The starting design is an antibody Fv, modelled against a KTSC domain-containing protein from Terriglobia. It sits across the target's strands and neighbouring loops, with the heavy chain making most of the contacts. All structures and binding effects here, however plausible, are predictions rather than measurements.

Target: MQRLDLHSTSLRTVAYQDQRALLELEFRSGAVYRYFGVPAESYQALLRSESKGGYFNSHIRNRFAYAKIYPAGQTPVRDSNS

Starting design: VH: QVQLVQSGAEVKKPGSSVKVSCKASGGSLSTSLISWVRQAPGQGLEWMGWIDPFDSVANYAQKFQGRVIITADESSNTAYMELNSLKSEDTAVYYCAKLDLRYYRSGGYYNLIIEEIWGQGTMVTVSS VL: DIVLTQTPLSLPVSLGDQASISCRSSQSLLPSNGNTFLHWYLQKPGQSPKLLIYKVSNRASGVPDRFSGSGSGTDFTLKISRVEAEDLGVYFCSQSQELLITTFGAGTKLELK

Predicted structure:
């Protein structure tokens, strides 16, 4: 999956798989989230927006099913207490 | 047409582990999410977790954190669920399910279509 | 955790009856993206579950139009307009609204009187 660096105070990178409608966002906190069912238009609008964090909050956050993920180079974290 | 064929029934002792396989034919696992669900005799359905076989990203139900490992092998088009430290209450039929989320464009709008296919189930019996 | 409560747990019918099954969610499943991930499954005796209705009201491929789903927020309903013998079995609702973490209702057994 090809990642693009973002110019944003909250978002670090983005990746998009058009055929799967799958958007992946890395936050500057280090958290990575995968959003399912994201139209290509929404991804392109994110790229064009002047405030990428603003676009995320208004058009992506809470609009698509999502999961927190751990990059493949990390041991999967198992939370036995939560 | 896609089919999911699971490995055969197993009888296990408490404290041991089981690894159930789920092989897809007629389509690729790497384009789907694979979910694992179990059903104890006479009981309802209990979700265990899912995996995206494309990059092996997995999420697990809190109840199974630390005991379940879900993996996928693209070369064999097979997903696996391993459950460790078995107890008698783990006696159940274990199902895999292939979940496809697809968009269909119509008149400039996107419609989200969900397709889901289940394996035949694998009975795992845990007894002394 | 989101809990789904199905009612009734057992639904005796005669063939040709209308049937209605309720699923209540402990938390609102309000659309966060125009999608409410509330689904219905049928498990016939000796078989795997099969998806019937996805996203509240959409019939899965091959599902007859006598099946319909409705609802919003916390209250959802599956209706069968005219029960046939092939419809007998256990119906489950499920949700995967947040993080694709799936929970299931306890099931409703549709059976002959």
């Amino acid at each position: 999956m090809q990642r693009l660096d973002l110019h944003s105070t909250s978002l670090r990178t983005v990746a998009y798989q058009d055929q799967r409608a799958l958007l992946e966002l890395e936050f500057r906190s280090g958290a990575v989230y995968r959003y399912f069912g994201v139209p290509a238009e929404s991804y392109q609008a994110l790229l064009r927006s002047e405030s990428k964090g603003g676009y995320f909050n208004s058009h992506i956050r809470n609009r698509f099913a999502y999961a927190k993920i751990y990059p493949a180079g990390q041991t999967p974290v198992r939370d036995s207490n939560s | 047409q896609v089919q999911l064929v699971q490995s055969g029934a197993e009888v296990k002792k408490p404290g041991s582990s089981v690894k159930v396989s789920c092989k897809a034919s007629g389509g690729s696992l790497s384009t789907s999410l694979i979910s694992w669900v179990r059903q104890a005799p006479g009981q309802g359905l209990e979700w265990m977790g899912w995996i995206d076989p494309f990059d092996s990203v997995a999420n697990y139900a809190q109840k199974f954190q630390g005991r379940v490992i879900i993996t996928a092998d693209e070369s064999s088009n097979t997903a696996y669920m391993e459950l460790n430290s078995l107890k008698s209450e783990d006696t159940a039929v274990y199902y895999c399910a292939k979940l496809d989320l697809r968009y269909y464009r119509s008149g400039g709008y996107y419609n989200l279509i969900i397709e889901e296919i289940w394996g035949q189930g694998t009975m795992v019996t845990v007894s002394s | 955790d989101i809990v789904l409560t199905q009612t009734p747990l057992s639904l005796p019918v005669s063939l040709g009856d209308q049937a209605s099954i309720s699923c209540r969610s402990s938390q609102s499943l309000l659309p966060s993206n125009g999608n409410t991930f509330l689904h219905w499954y049928l498990q016939k005796p000796g078989q795997s579950p099969k998806l019937l209705i996805y996203k509240v009201s959409n019939r899965a491929s091959g599902v007859p139009d006598r099946f319909s789903g409705s609802g919003s927020g916390t209250d959802f309903t599956l209706k069968i307009s005219r029960v046939e013998a092939e419809d007998l079995g256990v119906y489950f609702c499920s949700q995967s609204q947040e993080l694709l973490i799936t929970t299931f209702g306890a099931g409703t057994k549709l059976e002959l009187k």

Numbering runs sequentially along each chain, not by an antibody scheme. Binder residues are marked heavy or light, and unmarked residues are the target's.

Heavy Leu33, heavy Leu101 and light Leu100 gather around Phe36 on a target strand. In CDR-H2, heavy Asp52 forms salt bridges with Arg20 and Arg34, and heavy Asp55 also pairs with Arg34. CDR-H3 reaches across Gly37 and Pro39 to Glu41, while the light chain follows the stretch from Asn62 to Ala67. Each variant makes one substitution in the running best and is compared with it.

We begin in CDR-H3, changing heavy tyrosine 103 to leucine. Predicted affinity increases. The tyrosine lies against Ala21 and Gly37; leucine keeps both and adds Pro39. Elsewhere, heavy Phe54 picks up Met1, and heavy Gln65 meets Thr75 and Pro76. A compact, branched side chain probably fits this largely nonpolar patch better than a broad ring. This variant becomes the running best.

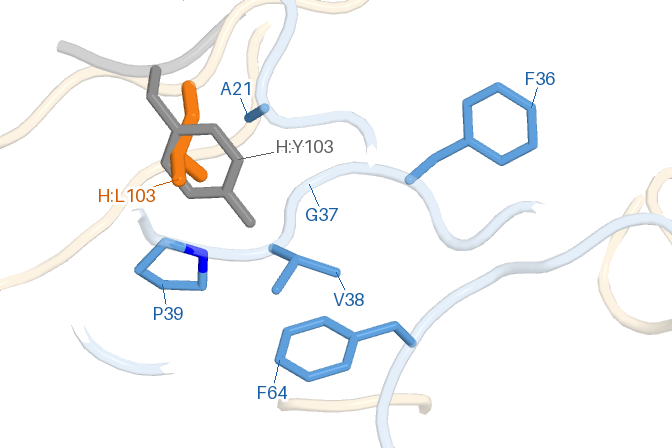
Heavy tyrosine 103 to leucine beside Ala21, Gly37 and Pro39, with the old side chain gray, the new one orange and the target's residues blue. Here and below, any dashes link polar atoms that lie close in one sampled model; the description keeps to bonds found in a majority of the models.

Light serine 32 to valine, in CDR-L1, leaves predicted affinity about the same. In the running best, the serine hydrogen-bonds to the backbone of Arg63, Phe64 and Ala65. Valine has no hydroxyl and simply rests against Arg63 and Phe64, so nonpolar contact may offset the lost bonds. The serine stays.

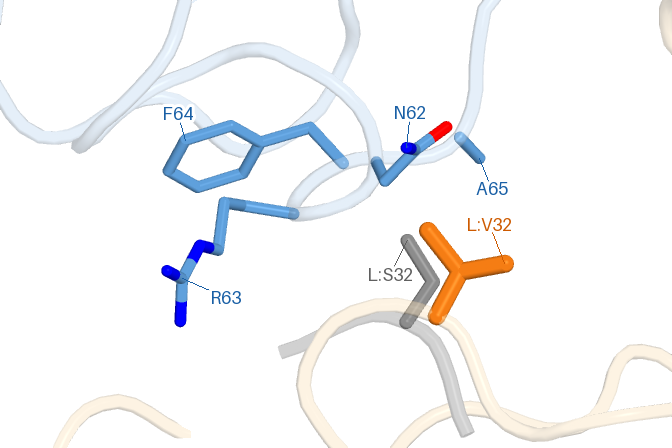
Light serine 32 to valine, with Arg63, Phe64 and Ala65.

In CDR-L3, light leucine 99 becomes asparagine, and the variant is more likely to bind, by the model. Both residues make a backbone-to-backbone hydrogen bond with Tyr66. Leucine also leans on Tyr66, whereas asparagine lies against Ala67 and hydrogen-bonds to the backbone of Lys68. Exposed strand backbone offers polar partners that an amide can use and a hydrocarbon cannot, which may explain the gain. The substitution is carried forward.

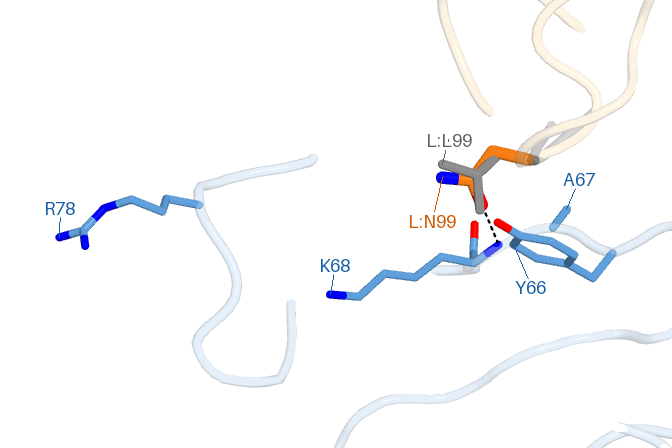
Light leucine 99 to asparagine, with Tyr66, Ala67 and Lys68.

For light asparagine 33 to tryptophan, in CDR-L1, the predicted effect is neutral. Asparagine touches Arg63 and hydrogen-bonds to its backbone. Tryptophan gives up that bond but covers both Arg63 and Phe64, apparently an even trade. The running best is unchanged.

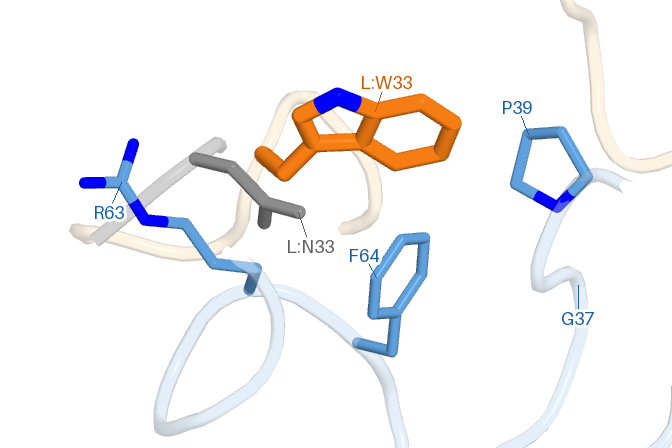
Light asparagine 33 to tryptophan, with Arg63 and Phe64.

Changing heavy leucine 33 to threonine in CDR-H1 decreases predicted affinity. Leucine sits against Phe36, while threonine loses that contact and only grazes Arg20. The shorter, more polar side chain probably leaves part of the aromatic ring uncovered. We keep the leucine.

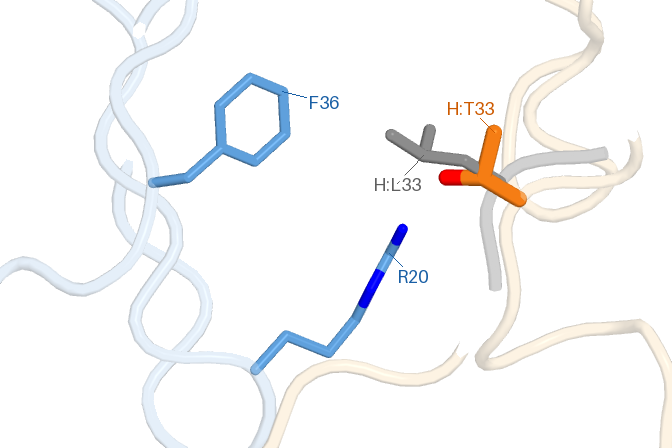
Heavy leucine 33 to threonine, with Arg20 and Phe36.

With heavy aspartate 52 changed to proline, the design is far less likely to bind, by the model. Aspartate bridges Arg20 and Arg34, but the variant has no reliable pose from which to read contacts. Proline removes the charge and restricts the CDR-H2 backbone, and either could contribute. Aspartate is retained.

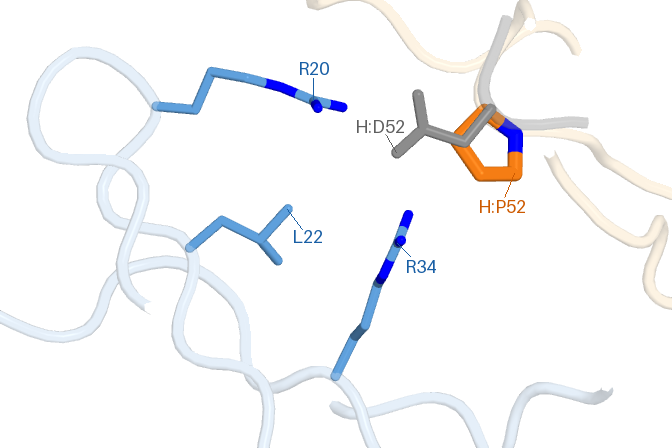
Heavy aspartate 52 to proline near Arg20 and Arg34, with the variant laid onto the earlier design's pose.

The predicted effect of heavy leucine 101 to aspartate, in CDR-H3, is negative. Close contact with Phe36 dwindles to a faint touch. The light chain gains contacts at Asn62 and Phe64, but light Asn99 loses its backbone bond to Tyr66. A carboxylate is costly to strip of water, and a phenyl ring probably offers little in return. The variant is set aside.

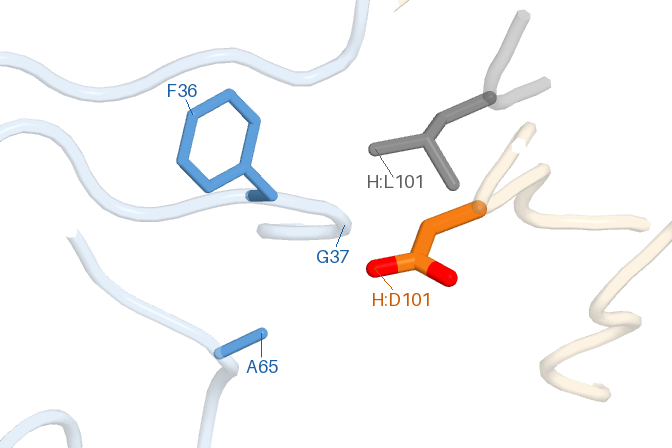
Heavy leucine 101 to aspartate, with Phe36, Gly37 and Ala65.

Heavy serine 32 to glycine, in CDR-H1, makes no appreciable difference to predicted affinity. Either residue only brushes Arg20, so the serine side chain seems to contribute little. The running best stands.

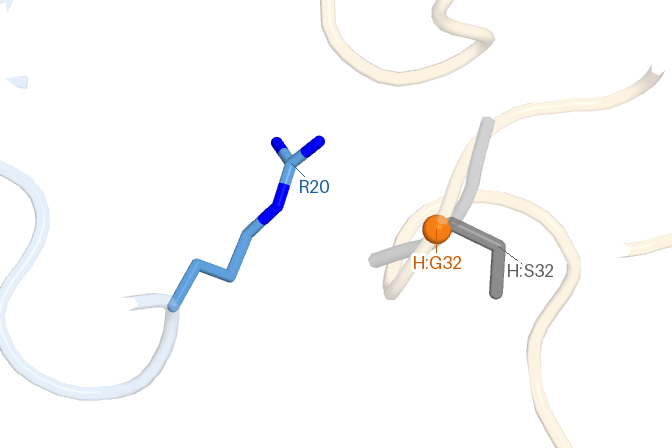
Heavy serine 32 to glycine, with Arg20.

Next, heavy aspartate 55 becomes glycine, and predicted affinity decreases sharply. The aspartate pairs with Arg34 but also lies near the like charge of Glu24. Glycine makes no lasting target contact, and heavy Tyr110 loses its packing against Glu41. The salt bridge appears to be worth more than relief from the repulsion, although added loop flexibility may also matter. Aspartate stays.

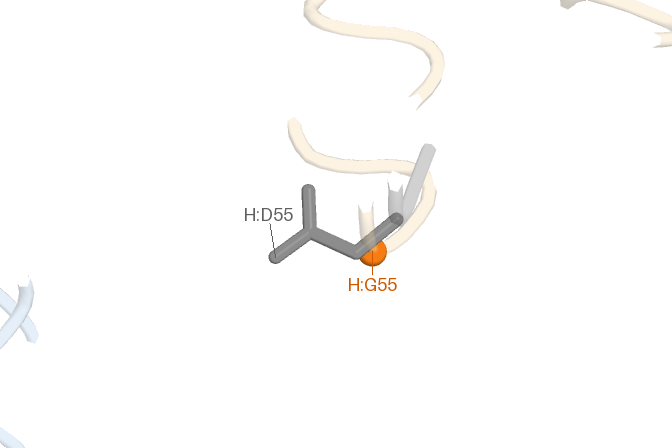
Heavy aspartate 55 to glycine, with the old binder laid onto the new pose and no target residue close enough to draw.

At the same position, heavy aspartate 55 to tyrosine has a strongly negative predicted effect. No trustworthy pose emerges. Tyrosine supplies bulk but cannot form the salt bridge with Arg34. Since a tiny and a large replacement both fare badly, the missing charge is the simplest shared explanation. This substitution is dropped too.

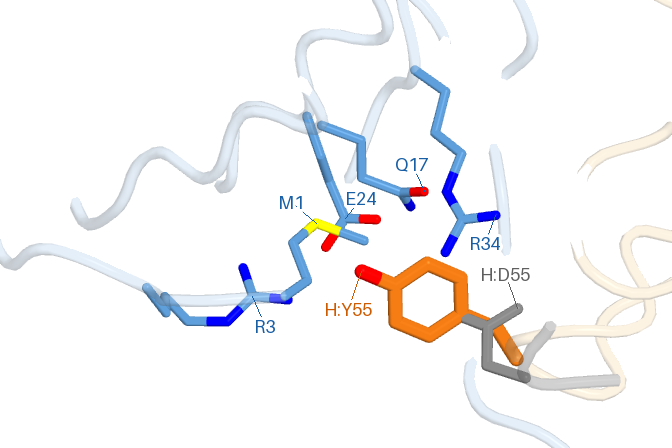
Heavy aspartate 55 to tyrosine near Glu24 and Arg34, with the variant laid onto the earlier design's pose.

Heavy aspartate 52 to glutamate makes the design much less likely to bind, by the model. The variant cannot be placed with confidence, although it keeps the negative charge. Glutamate is one methylene longer, which suggests that pairing with both Arg20 and Arg34 depends on reach as well as charge. The running best holds.

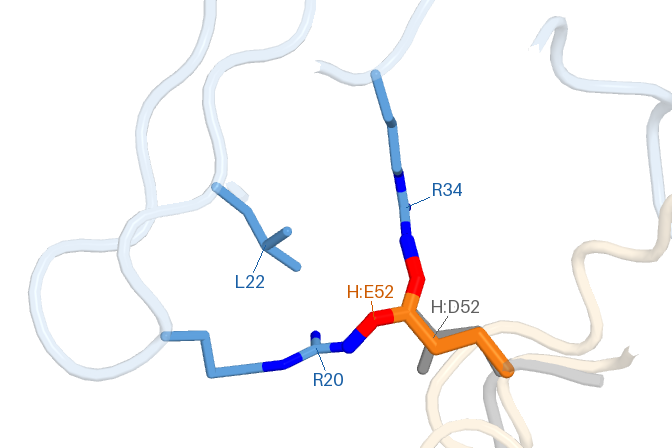
Heavy aspartate 52 to glutamate, with Arg20, Leu22 and Arg34.

When light asparagine 99 becomes phenylalanine, predicted affinity decreases. The backbone bond with Tyr66 survives and the ring lies against that residue, but the Ala67 contact and the bond to Lys68 disappear. This resembles the original leucine and supports the inference that the polar side chain is what helps here. We keep asparagine.

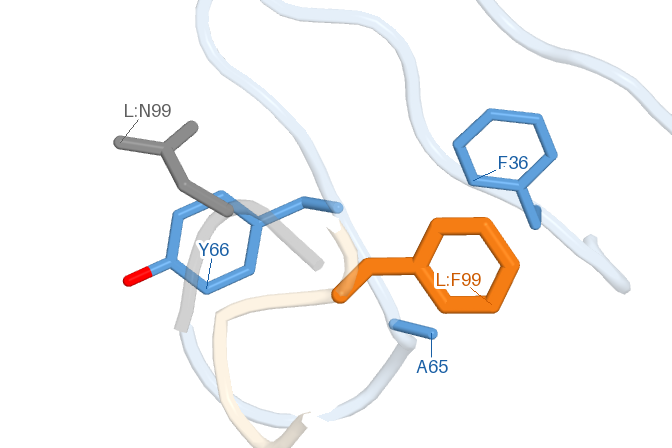
Light asparagine 99 to phenylalanine near Ala65 and Tyr66, with the old binder laid onto the new pose.

Heavy leucine 112 to tyrosine, in CDR-H3, has a negative predicted effect. Leucine touches Gly37; tyrosine does too, adding a hydrogen bond to its backbone and contact with Phe64. However, heavy Arg105 loses its salt bridge with Glu41, and heavy Tyr110 no longer packs there. The larger ring may shift the loop, so that local gains cost contacts farther along. Leucine remains.

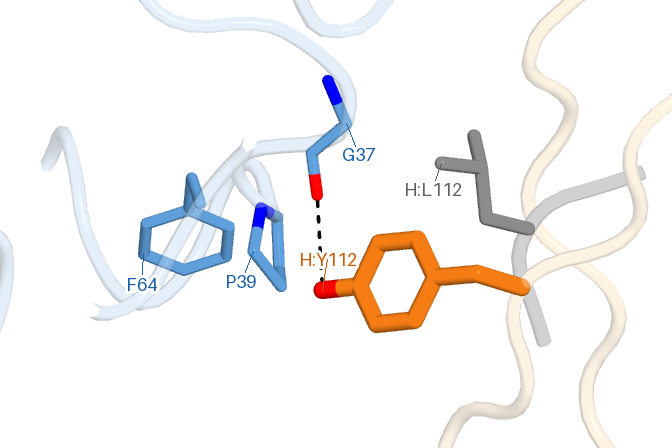
Heavy leucine 112 to tyrosine, with Gly37, Pro39 and Phe64.

Changing heavy leucine 103 to methionine brings a large decrease in predicted affinity. Methionine touches Ala21 and Pro39, as leucine does here, and also Gly37. Light Asn33 loses its packing on Arg63, while light Gln97 gains a backbone bond with Tyr66. These contacts do not explain so large a drop, though a flexible, unbranched chain may fit less well. The variant is not kept.

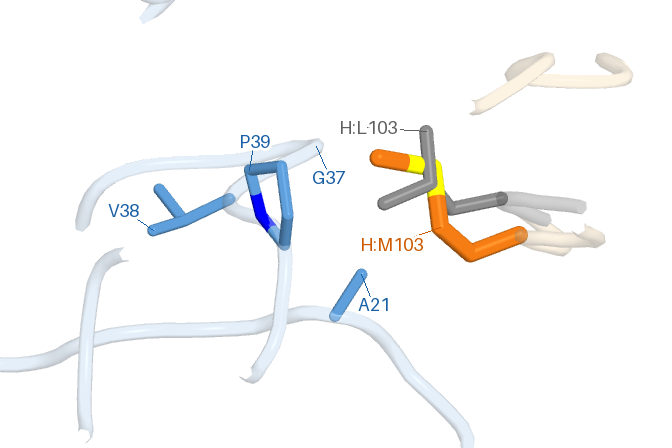
Heavy leucine 103 to methionine, with Ala21, Gly37 and Pro39.

After heavy phenylalanine 54 to valine, in CDR-H2, the design is less likely to bind, by the model. The ring skims Met1, Gln17 and Arg20, whereas valine only just reaches Arg20. Even loose coverage may therefore be useful, or the ring may support its own loop. Phenylalanine stays.

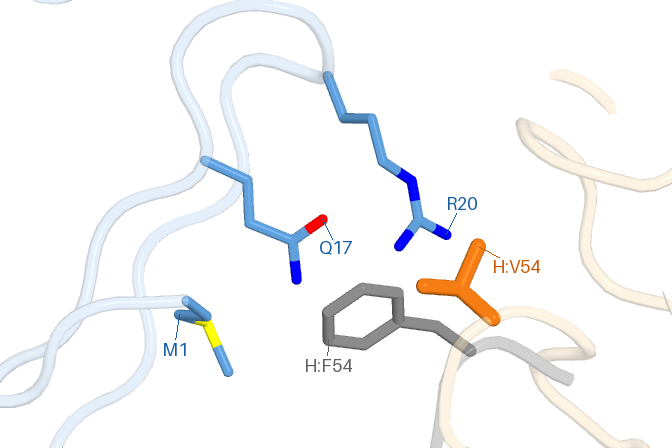
Heavy phenylalanine 54 to valine, with Met1, Gln17 and Arg20.

For heavy aspartate 52 to tyrosine, the predicted effect is strongly negative. Again there is no dependable pose. A bulky neutral ring cannot make the salt bridges to Arg20 and Arg34. Taken with proline and glutamate, this points to a need for a short acidic side chain, and aspartate is kept.

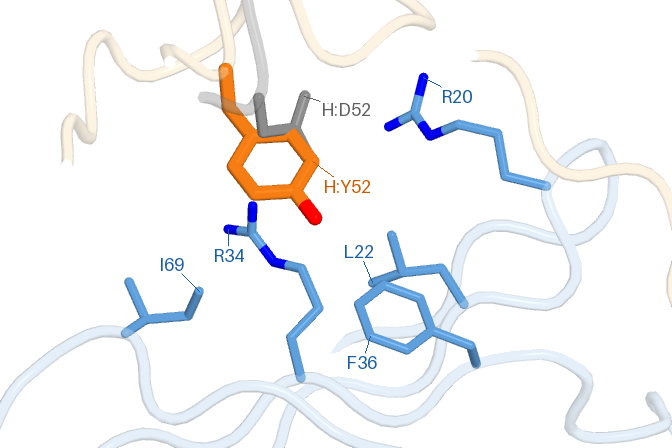
Heavy aspartate 52 to tyrosine, with Arg20, Leu22 and Arg34.

Light phenylalanine 37 to leucine, in CDR-L1, greatly increases predicted affinity. Phenylalanine rests on Ala65, which leucine scarcely touches, and heavy Thr31 gains contact with Arg20. The contacts alone do not account for the size of the gain. One possibility is that the smaller side chain lets the whole Fv settle more comfortably. This variant becomes the running best.

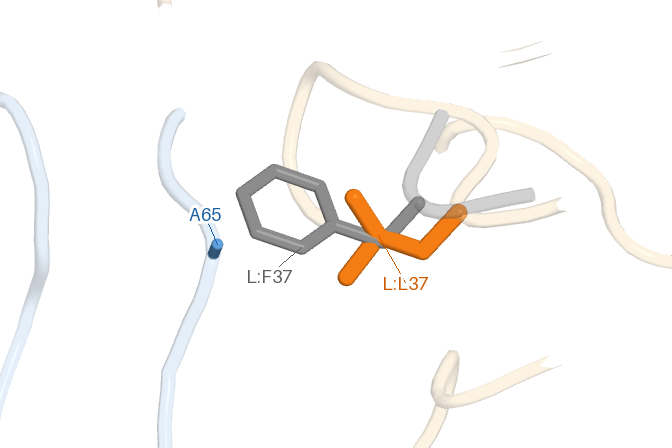
Light phenylalanine 37 to leucine, with Ala65.

With heavy leucine 103 changed to serine, predicted affinity decreases. Serine stays against Gly37 and hydrogen-bonds to its backbone, but loses Ala21 and Pro39, and heavy Thr31 no longer packs against Arg20. The new bond apparently cannot replace the nonpolar coverage. Leucine, which also outdoes tyrosine and methionine, is retained.

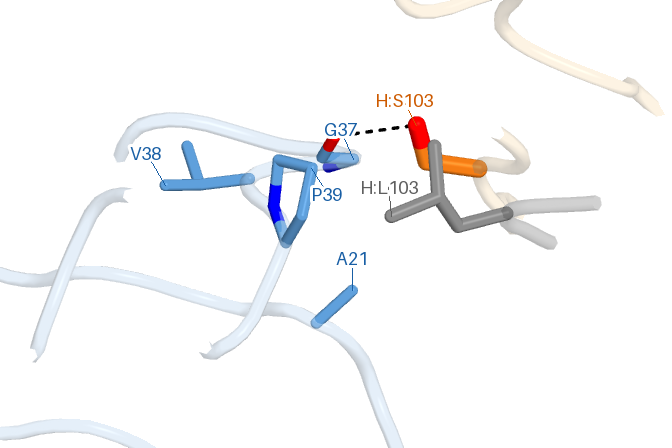
Heavy leucine 103 to serine, with Ala21, Gly37 and Pro39.

The best design overall combines heavy tyrosine 103 to leucine, light leucine 99 to asparagine and light phenylalanine 37 to leucine. Its modelled interface is confident, and by the model it is far more likely to bind than the starting design.

Final design: VH: QVQLVQSGAEVKKPGSSVKVSCKASGGSLSTSLISWVRQAPGQGLEWMGWIDPFDSVANYAQKFQGRVIITADESSNTAYMELNSLKSEDTAVYYCAKLDLRLYRSGGYYNLIIEEIWGQGTMVTVSS VL: DIVLTQTPLSLPVSLGDQASISCRSSQSLLPSNGNTLLHWYLQKPGQSPKLLIYKVSNRASGVPDRFSGSGSGTDFTLKISRVEAEDLGVYFCSQSQENLITTFGAGTKLELK

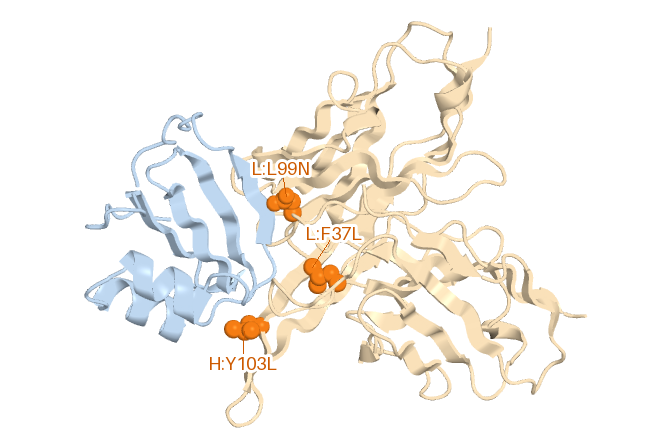
The whole final complex, with the target pale blue, the binder pale orange and the side chains that differ from the start as orange spheres.

For this target, the predictions favor aspartates at heavy 52 and 55, facing Arg20 and Arg34, with an aromatic ring between them at heavy 54. They favor leucines at heavy 33 and 101 to cover Phe36, and leucine at heavy 103 to span Ala21, Gly37 and Pro39. On the light chain, they prefer asparagine at 99, bonding to the backbone of Lys68, and leucine over phenylalanine at 37. Heavy 32, light 32 and light 33 each tolerate the one substitution tried.

The predictions argue against removing either aspartate or lengthening heavy 52, putting short polar or charged side chains against Phe36, and adding bulk at heavy 112 that may pull CDR-H3 away from Glu41. Throughout, they favor side chains matched in shape and chemistry to the surface they face, even when another choice makes more contact.